# Designing a minibinder for an L,D-transpeptidase family protein

Target, from Nocardia beijingensis: MSREAHEGAAYTPEGTFALTEGFGRLPHAEAKLPYLAVDPSNNWWWVSDTESPLYNQRYRCAEGECPFDTTVSENLGRTDPQYNYALVIDYNRFPVVPKRGSAFFVHVEAGRPTAGCVAVGDDVMRTLLATLEPSRKPVIGMYAV

Starting binder: MSVEEVFEKLKKEKLKEIEKLEDLPEGKVEFVREIDVDNYRVFLGLLKVNGIKILIAIPQPKQ

Co-folded model of the target and the binder:
Amino acid sequence: MSREAHEGAAYTPEGTFALTEGFGRLPHAEAKLPYLAVDPSNNWWWVSDTESPLYNQRYRCAEGECPFDTTVSENLGRTDPQYNYALVIDYNRFPVVPKRGSAFFVHVEAGRPTAGCVAVGDDVMRTLLATLEPSRKPVIGMYAV
Amino acid sequence: MSVEEVFEKLKKEKLKEIEKLEDLPEGKVEFVREIDVDNYRVFLGLLKVNGIKILIAIPQPKQ
Repeated sequence: MSREAHEGAAYTPEGTFALTEGFGRLPHAEAKLPYLAVDPSNNWWWVSDTESPLYNQRYRCAEGECPFDTTVSENLGRTDPQYNYALVIDYNRFPVVPKRGSAFFVHVEAGRPTAGCVAVGDDVMRTLLATLEPSRKPVIGMYAV
Repeated sequence: MSVEEVFEKLKKEKLKEIEKLEDLPEGKVEFVREIDVDNYRVFLGLLKVNGIKILIAIPQPKQ
């Protein structure tokens, strides 16, 4: 609820963006990109607190110990099934500009609309993670038509 | 051809065809397929967000 309100209206950035890392609640032995294991107990967050110097970055902290507003951020291991497999879209990350949007992923679809992330089938996510290689500098293009 | 040129080609070739699609579900990637463009294998899909149709493309060099 608060993550959707924080991001405002549904929004998908236009352009070409790097795909440099993945993460997921389920293991993927054949992933070629750096792949972060997440689950409810390991408390990896994606920070969407616009007042935090950690905005639009991952960070690990127990909820009561986090140096950012957790009510507008995502505990990545808690999003089932969407974050069973995910790729980070490097929009607004290098460098990060506050309030320009955060937490853009390619992730597993859950049968309902997203607020702007790219939701695809579980099989598509597993294939992308198995085929995209860092040495080839993979990118995603997103263009309004 | 460069990746940028692949994206420009895809935008030009698919834009008018995509504009005619009226039944695209909101917030879900549809028409997922893989095609070849020059020396790339390209994963394609269409996403609609707030009534706006978005071409999604992830090219992979074949070699």

The binder's third strand pairs with the target strand running from Val139 to Ala144 and reaches toward target Leu128 and Leu132. Its first helix and a loop add contacts on either side.

All structures and effects on binding here are computational judgments of a predicted interface, not measurements. Each step changes the reference, the best binder so far.

## Step 1

Problem: What follows from changing leucine 15 to isoleucine and alanine 57 to leucine?

Solution: The modelled interface holds level, so the reference stays. Binder Leu57 keeps its backbone hydrogen bond to target Gly141 and adds packing on Tyr143, while loop residue 15 loses target Val145. Gain and loss may cancel.

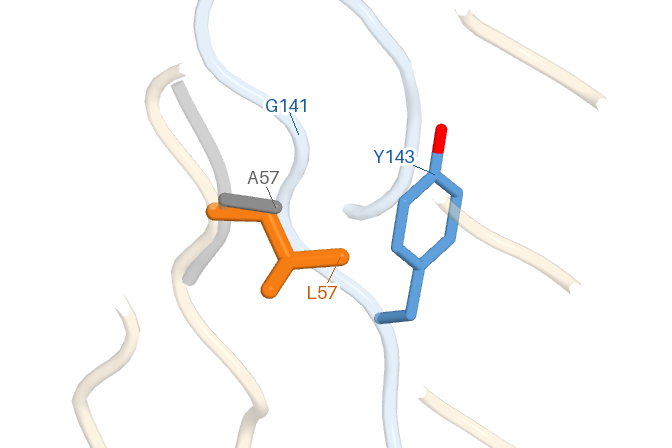
Alanine 57 to leucine near target Gly141 and Tyr143, with the old side chain gray, the new one orange and the target blue. These views use one predicted model apiece and draw its polar contacts as dashes; only those that persist from model to model count as bonds in the text.

## Step 2

Problem: What about leucine 47 to isoleucine, isoleucine 54 to valine, glutamine 60 to serine and lysine 62 to glutamate?

Solution: These are expected to hurt and are dropped. In the third strand, the shorter Val54 loses target Thr12, and Ser60 loses the hydrogen bond to target Thr131. Reduced reach is a plausible cause. Binder positions 47 and 62 make little contact before or after.

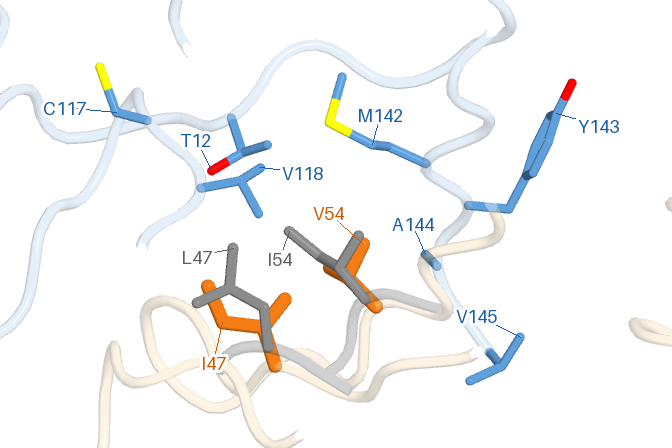
Isoleucine 54 to valine and leucine 47 to isoleucine, with target Thr12, Val118 and Met142.

## Step 3

Problem: How does the binder fare with phenylalanine 7 to tyrosine and leucine 15 to methionine?

Solution: The modelled interface deteriorates, and the reference stands. Both residues keep their packing, and Tyr7, in the first helix, adds a hydrogen bond to target Gly141's backbone. Binder residues 60 and 63 lose hydrogen bonds, but the contacts offer no clear explanation.

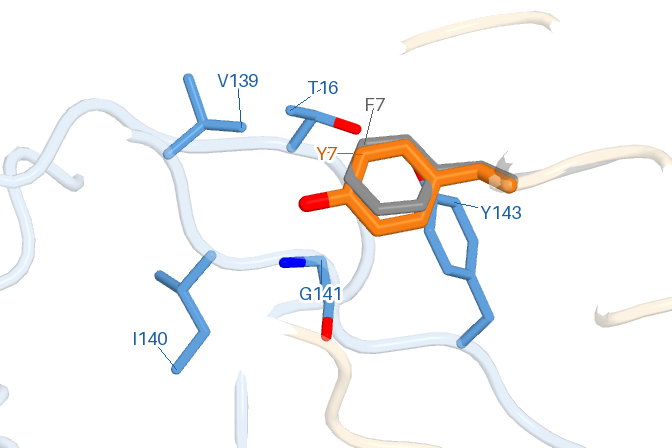
Phenylalanine 7 to tyrosine, with target Thr16, Gly141 and Tyr143.

## Step 4

Problem: What does proline 59 to leucine do in the third strand?

Solution: The modelled interface improves, giving a new reference. Proline packs on target Val139 but has no backbone NH to donate. Leucine keeps the packing and forms a backbone hydrogen bond with Val139, so the benefit probably comes from extended strand pairing.

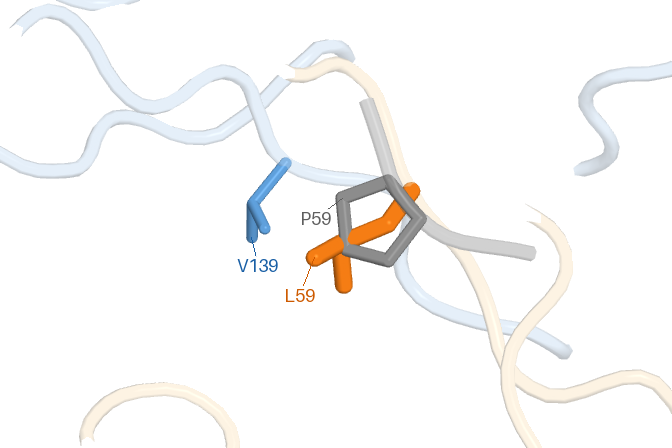
Proline 59 to leucine beside target Val139.

## Step 5

Problem: What happens with isoleucine 56 to threonine and isoleucine 58 to valine?

Solution: Predicted binding is about the same, and neither is kept. Binder Thr56 retains target Ile140 but loses Val118 and Met142, while binder Val58 keeps its hydrophobic partners. Both replacements are beta-branched, which may preserve the strand despite their smaller size.

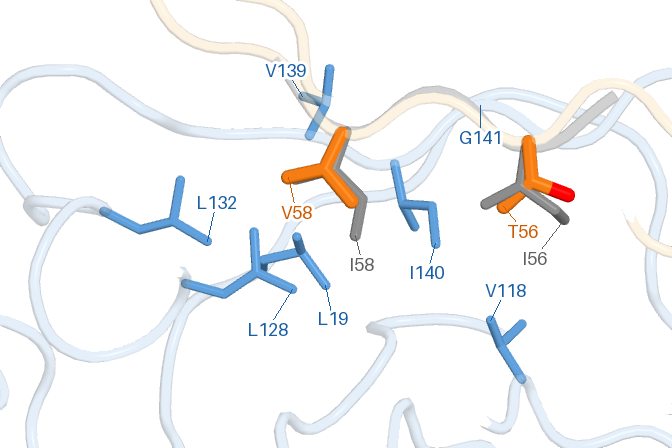
Isoleucine 56 to threonine and isoleucine 58 to valine, with target Val118, Leu128 and Ile140.

## Step 6

Problem: What comes of glutamate 34 to tyrosine, asparagine 50 to leucine, leucine 55 to tyrosine and glutamine 60 to leucine?

Solution: The set is expected to hurt badly and is discarded. Binder Leu60 loses glutamine's hydrogen bonds to the backbone of target Thr131 and Glu133, and binder Leu50 loses asparagine's to target Ala10. Leucine's side chain cannot make such bonds, which may outweigh Tyr55's new packing on target Tyr143. Binder Tyr34 finds no lasting partner.

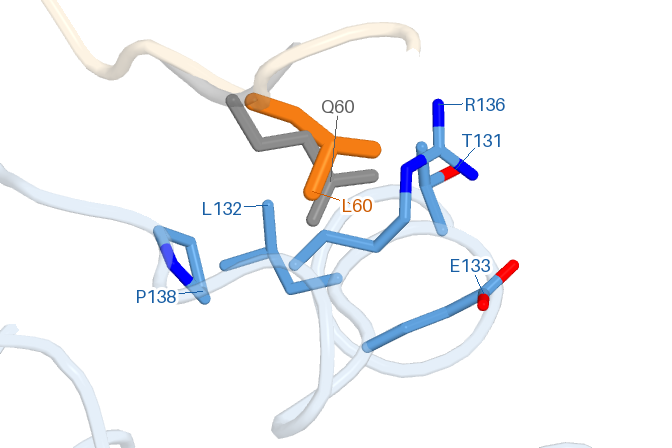
Glutamine 60 to leucine, with target Thr131, Glu133 and Arg136.

## Step 7

Problem: How do phenylalanine 43 to aspartate and leucine 55 to phenylalanine compare with the reference?

Solution: They are expected to hurt, so it stays. Binder Phe43, in the second strand, rests on target Thr127, Leu128 and Thr131, whereas aspartate only grazes Leu128. A charge beside that leucine may be unfavorable. Binder Phe55 simply keeps the backbone bond to target Tyr143.

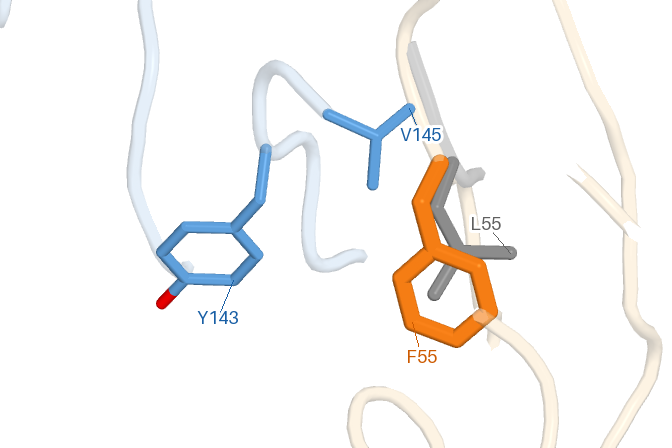
Leucine 55 to phenylalanine, with target Tyr143 and Val145.

## Step 8

Problem: What follows from valine 29 to leucine, leucine 47 to methionine, valine 49 to arginine and isoleucine 58 to phenylalanine?

Solution: Together they are expected to help, and this becomes the reference. In the second strand, Val49 hardly reaches the target, but the long, polar arginine hydrogen-bonds to target Thr12, Thr114 and Cys117. Nearby, binder Met47 turns glancing contacts into packing on target Thr12 and Val118.

Binder Phe58 trades target Leu132 for Val106 in a hydrophobic pocket, and binder Leu29 keeps its backbone bond to target Ala119. No change can be credited alone.

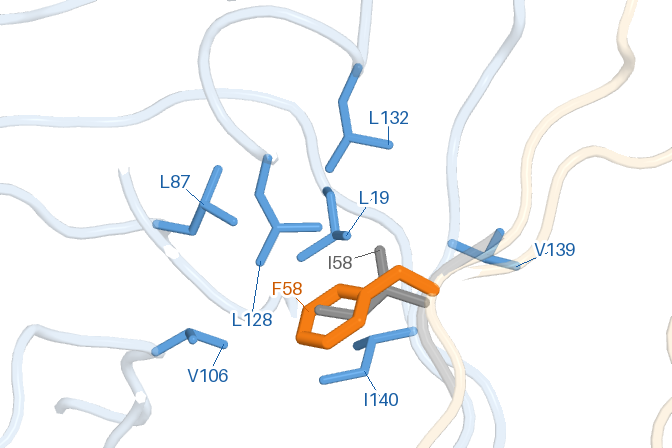
Isoleucine 58 to phenylalanine, with target Leu19, Val106, Leu128 and Ile140.

## Step 9

Problem: What about arginine 41 to methionine, isoleucine 52 to tyrosine, leucine 55 to isoleucine and isoleucine 56 to lysine?

Solution: The modelled interface deteriorates sharply, and none is kept. Binder Lys56 loses target Ile140 and places a charge by the nonpolar Val118 and Met142, a likely cost. Binder Tyr52 loosens from target Ala144, and the binder loop loses its backbone bonds to target Ala119. Binder positions 41 and 55 keep their contacts.

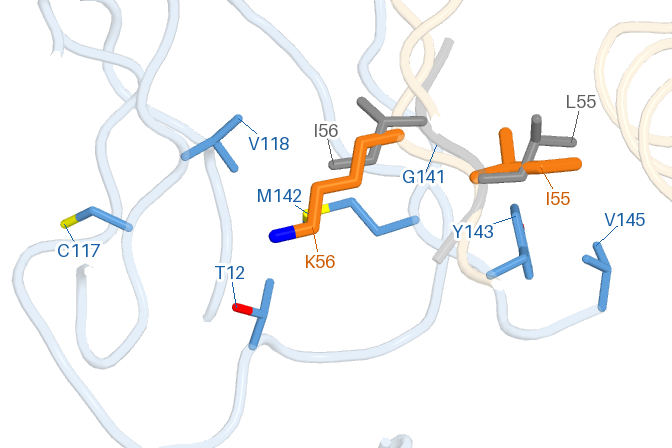
Isoleucine 56 to lysine and leucine 55 to isoleucine, with target Val118, Met142 and Tyr143.

## Step 10

Problem: What do glutamate 26 to aspartate and proline 61 to glutamate do?

Solution: The modelled interface improves, and the pair joins the reference. Loop residue Asp26 exchanges packing on target Pro113 for a backbone bond with Thr114. Ending the third strand, Glu61 pairs backbone to backbone with target Arg136 and adds packing on Lys137. Its negative charge may suit these basic neighbors, though neither change is tested alone.

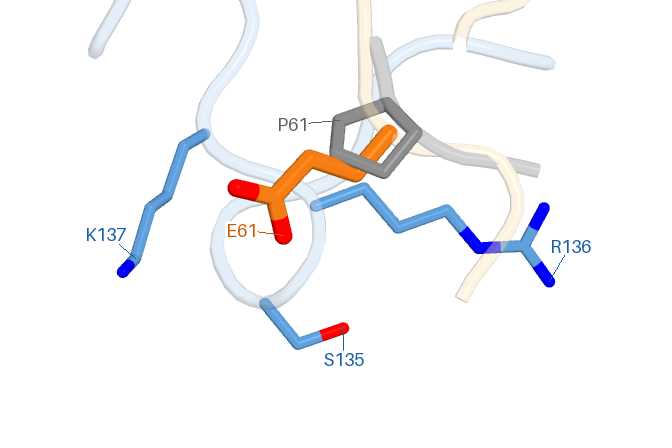
Proline 61 to glutamate, with target Arg136 and Lys137.

## Step 11

Problem: How does the binder respond to lysine 11 to proline and glutamate 61 to tyrosine?

Solution: A large loss in binding is predicted, so the reference stays. Binder Pro11 gives up lysine's packing on target Tyr143 and Val145 and may distort the first helix. Binder Tyr61 retains target Arg136 and Lys137, though without a complementary charge.

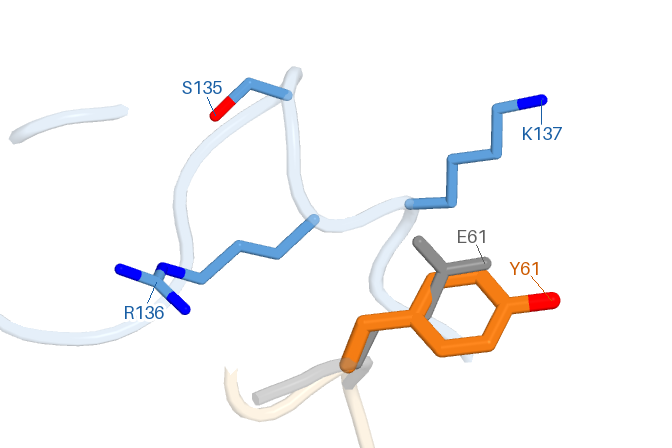
Glutamate 61 to tyrosine, with target Arg136 and Lys137.

## Step 12

Problem: What happens with phenylalanine 43 to valine, arginine 49 to alanine, asparagine 50 to phenylalanine and lysine 53 to valine?

Solution: The modelled interface deteriorates greatly, and the set is dropped. Binder Ala49 loses arginine's whole hydrogen-bond network, and binder Val43 loses target Thr131. Binder Phe50 gains packing around target Tyr11, as Val53 does on target Val145, but these nonpolar contacts apparently cannot compensate.

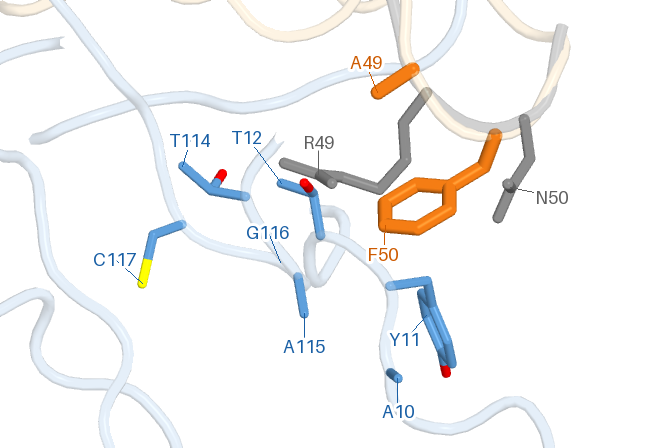
Arginine 49 to alanine and asparagine 50 to phenylalanine, with target Tyr11, Thr12, Thr114 and Cys117.

## Step 13

Problem: What comes of glycine 27 to isoleucine and isoleucine 56 to leucine?

Solution: This pair is expected to hurt severely and is not kept. Binder Leu56 retains isoleucine's partners, so suspicion falls on the loop. There Ile27 touches target Pro113 but loses the backbone bond to Ala119, while binder Pro25 and Asp26 lose their contacts. The loop may need glycine's compactness or flexibility.

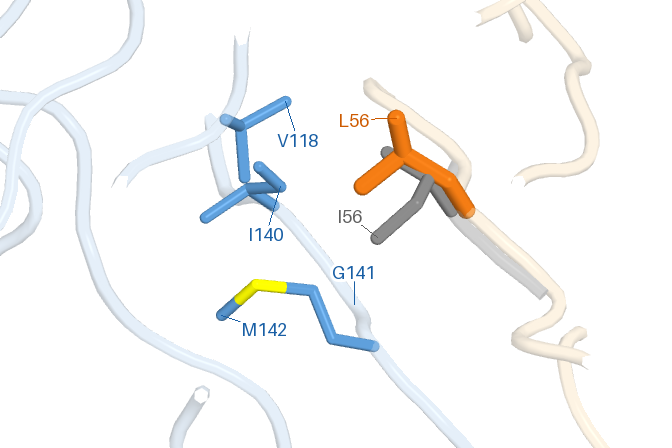
Isoleucine 56 to leucine, with target Val118, Ile140 and Met142.

## Step 14

Problem: What about lysine 11 to tyrosine and methionine 47 to asparagine?

Solution: The modelled interface deteriorates markedly, leaving the reference in place. Binder Tyr11 keeps target Val145 but loses Tyr143. The shorter, polar Asn47 loses target Thr12 and Val118. Both sites may favor a long, flexible side chain.

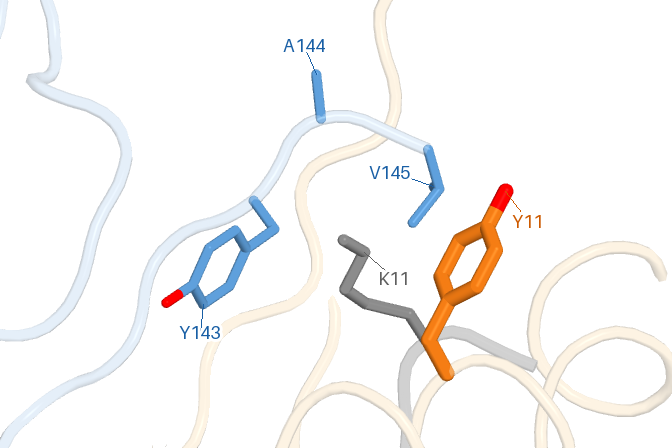
Lysine 11 to tyrosine, with target Tyr143 and Val145.

## Step 15

Problem: What follows from phenylalanine 7 to leucine, proline 25 to glycine, glycine 27 to alanine and isoleucine 54 to valine?

Solution: Predicted binding falls steeply, and all are discarded. Binder Leu7 loses target Val139 and Gly141, Gly25 loses target Arg112 and Pro113, and Val54 again loses target Thr12. Binder Ala27 keeps its bond to target Ala119, but neighboring Asp26 loses its own. The scattered losses probably add up.

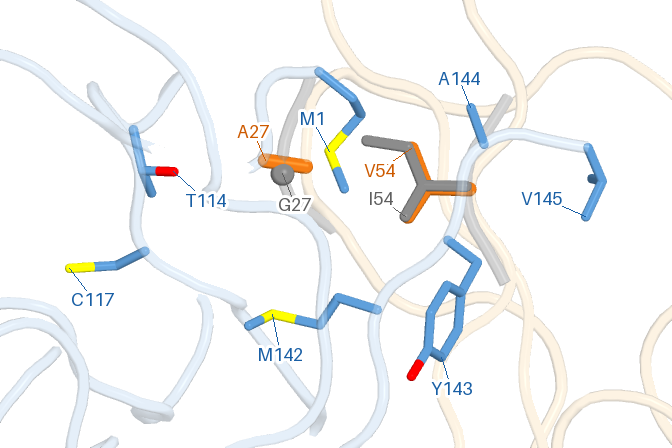
Isoleucine 54 to valine and glycine 27 to alanine, with target Thr114, Met142 and Tyr143.

## Step 16

Problem: What does phenylalanine 58 to tyrosine do?

Solution: It is expected to hurt, so phenylalanine stays. Tyrosine keeps target Val106, Leu128 and Ile140 but loses Leu19. The added hydroxyl is probably costly to bury in this nonpolar pocket.

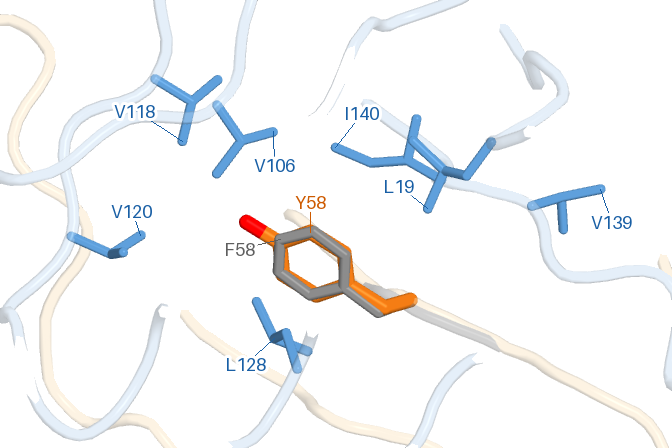
Phenylalanine 58 to tyrosine, with target Leu19, Val106, Leu128 and Ile140.

## Step 17

Problem: How do phenylalanine 43 to serine and phenylalanine 58 to methionine fare?

Solution: The modelled interface is essentially unchanged, as is the reference. Binder Met58 keeps the ring's partners, suggesting that the pocket needs no aromatic. Binder Ser43 loses target Leu128 and Thr131, perhaps offset as binder Phe31 packs on Leu128 and binder Lys28 forms a salt bridge with target Glu109.

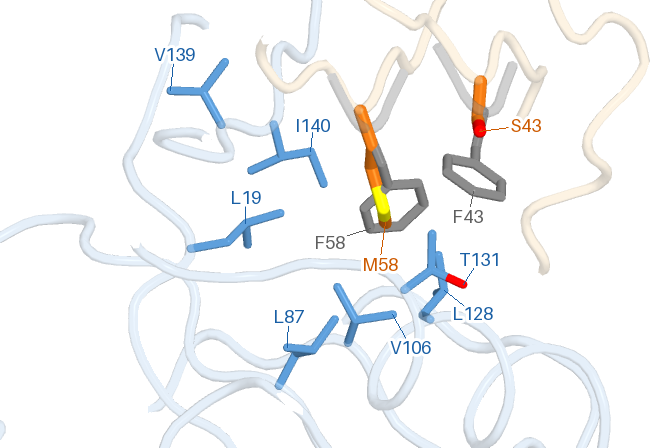
Phenylalanine 58 to methionine and phenylalanine 43 to serine, with target Leu19, Val106, Leu128 and Thr131.

## What this target wants

The best design comes from step 10 and carries the changes from steps 4, 8 and 10. Its modelled interface is confident and far better than the starting one.

Final binder: MSVEEVFEKLKKEKLKEIEKLEDLPDGKLEFVREIDVDNYRVFLGLMKRNGIKILIAFLQEKQ

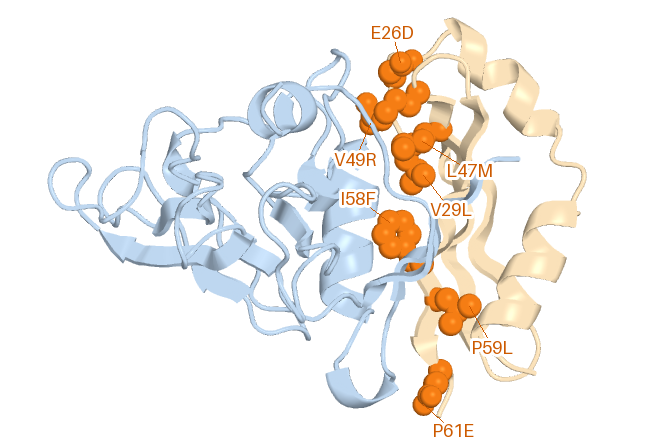
The final complex, with the target pale blue, the binder pale orange and side chains that differ from the start as orange spheres.

The predictions favor backbone pairing from binder positions 53 to 61 along target Val145 to Arg136, with Leu59 and Glu61 in place of prolines. They favor nonpolar side chains on the target's hydrophobic face: Ile54, Ile56 (though threonine is tolerated), and phenylalanine or methionine at 58. Binder Phe7 and Lys11 cover target Tyr143, while Phe43 appears replaceable by serine.

Around this core, the favored design has Met47 on target Val118, Arg49 hydrogen-bonding around target Thr114, and Gln60 bonding to target backbone. Its Pro25, Asp26, Gly27 and Leu29 lay a loop along target Arg112 to Val120.

The predictions disfavor proline at binder position 59 and tyrosine at 58. With less certainty, because the changes come in groups, they also disfavor charge at 43 or 56, bulk at 27, replacing Lys11, and shortening residues 47, 49, 54 or 60.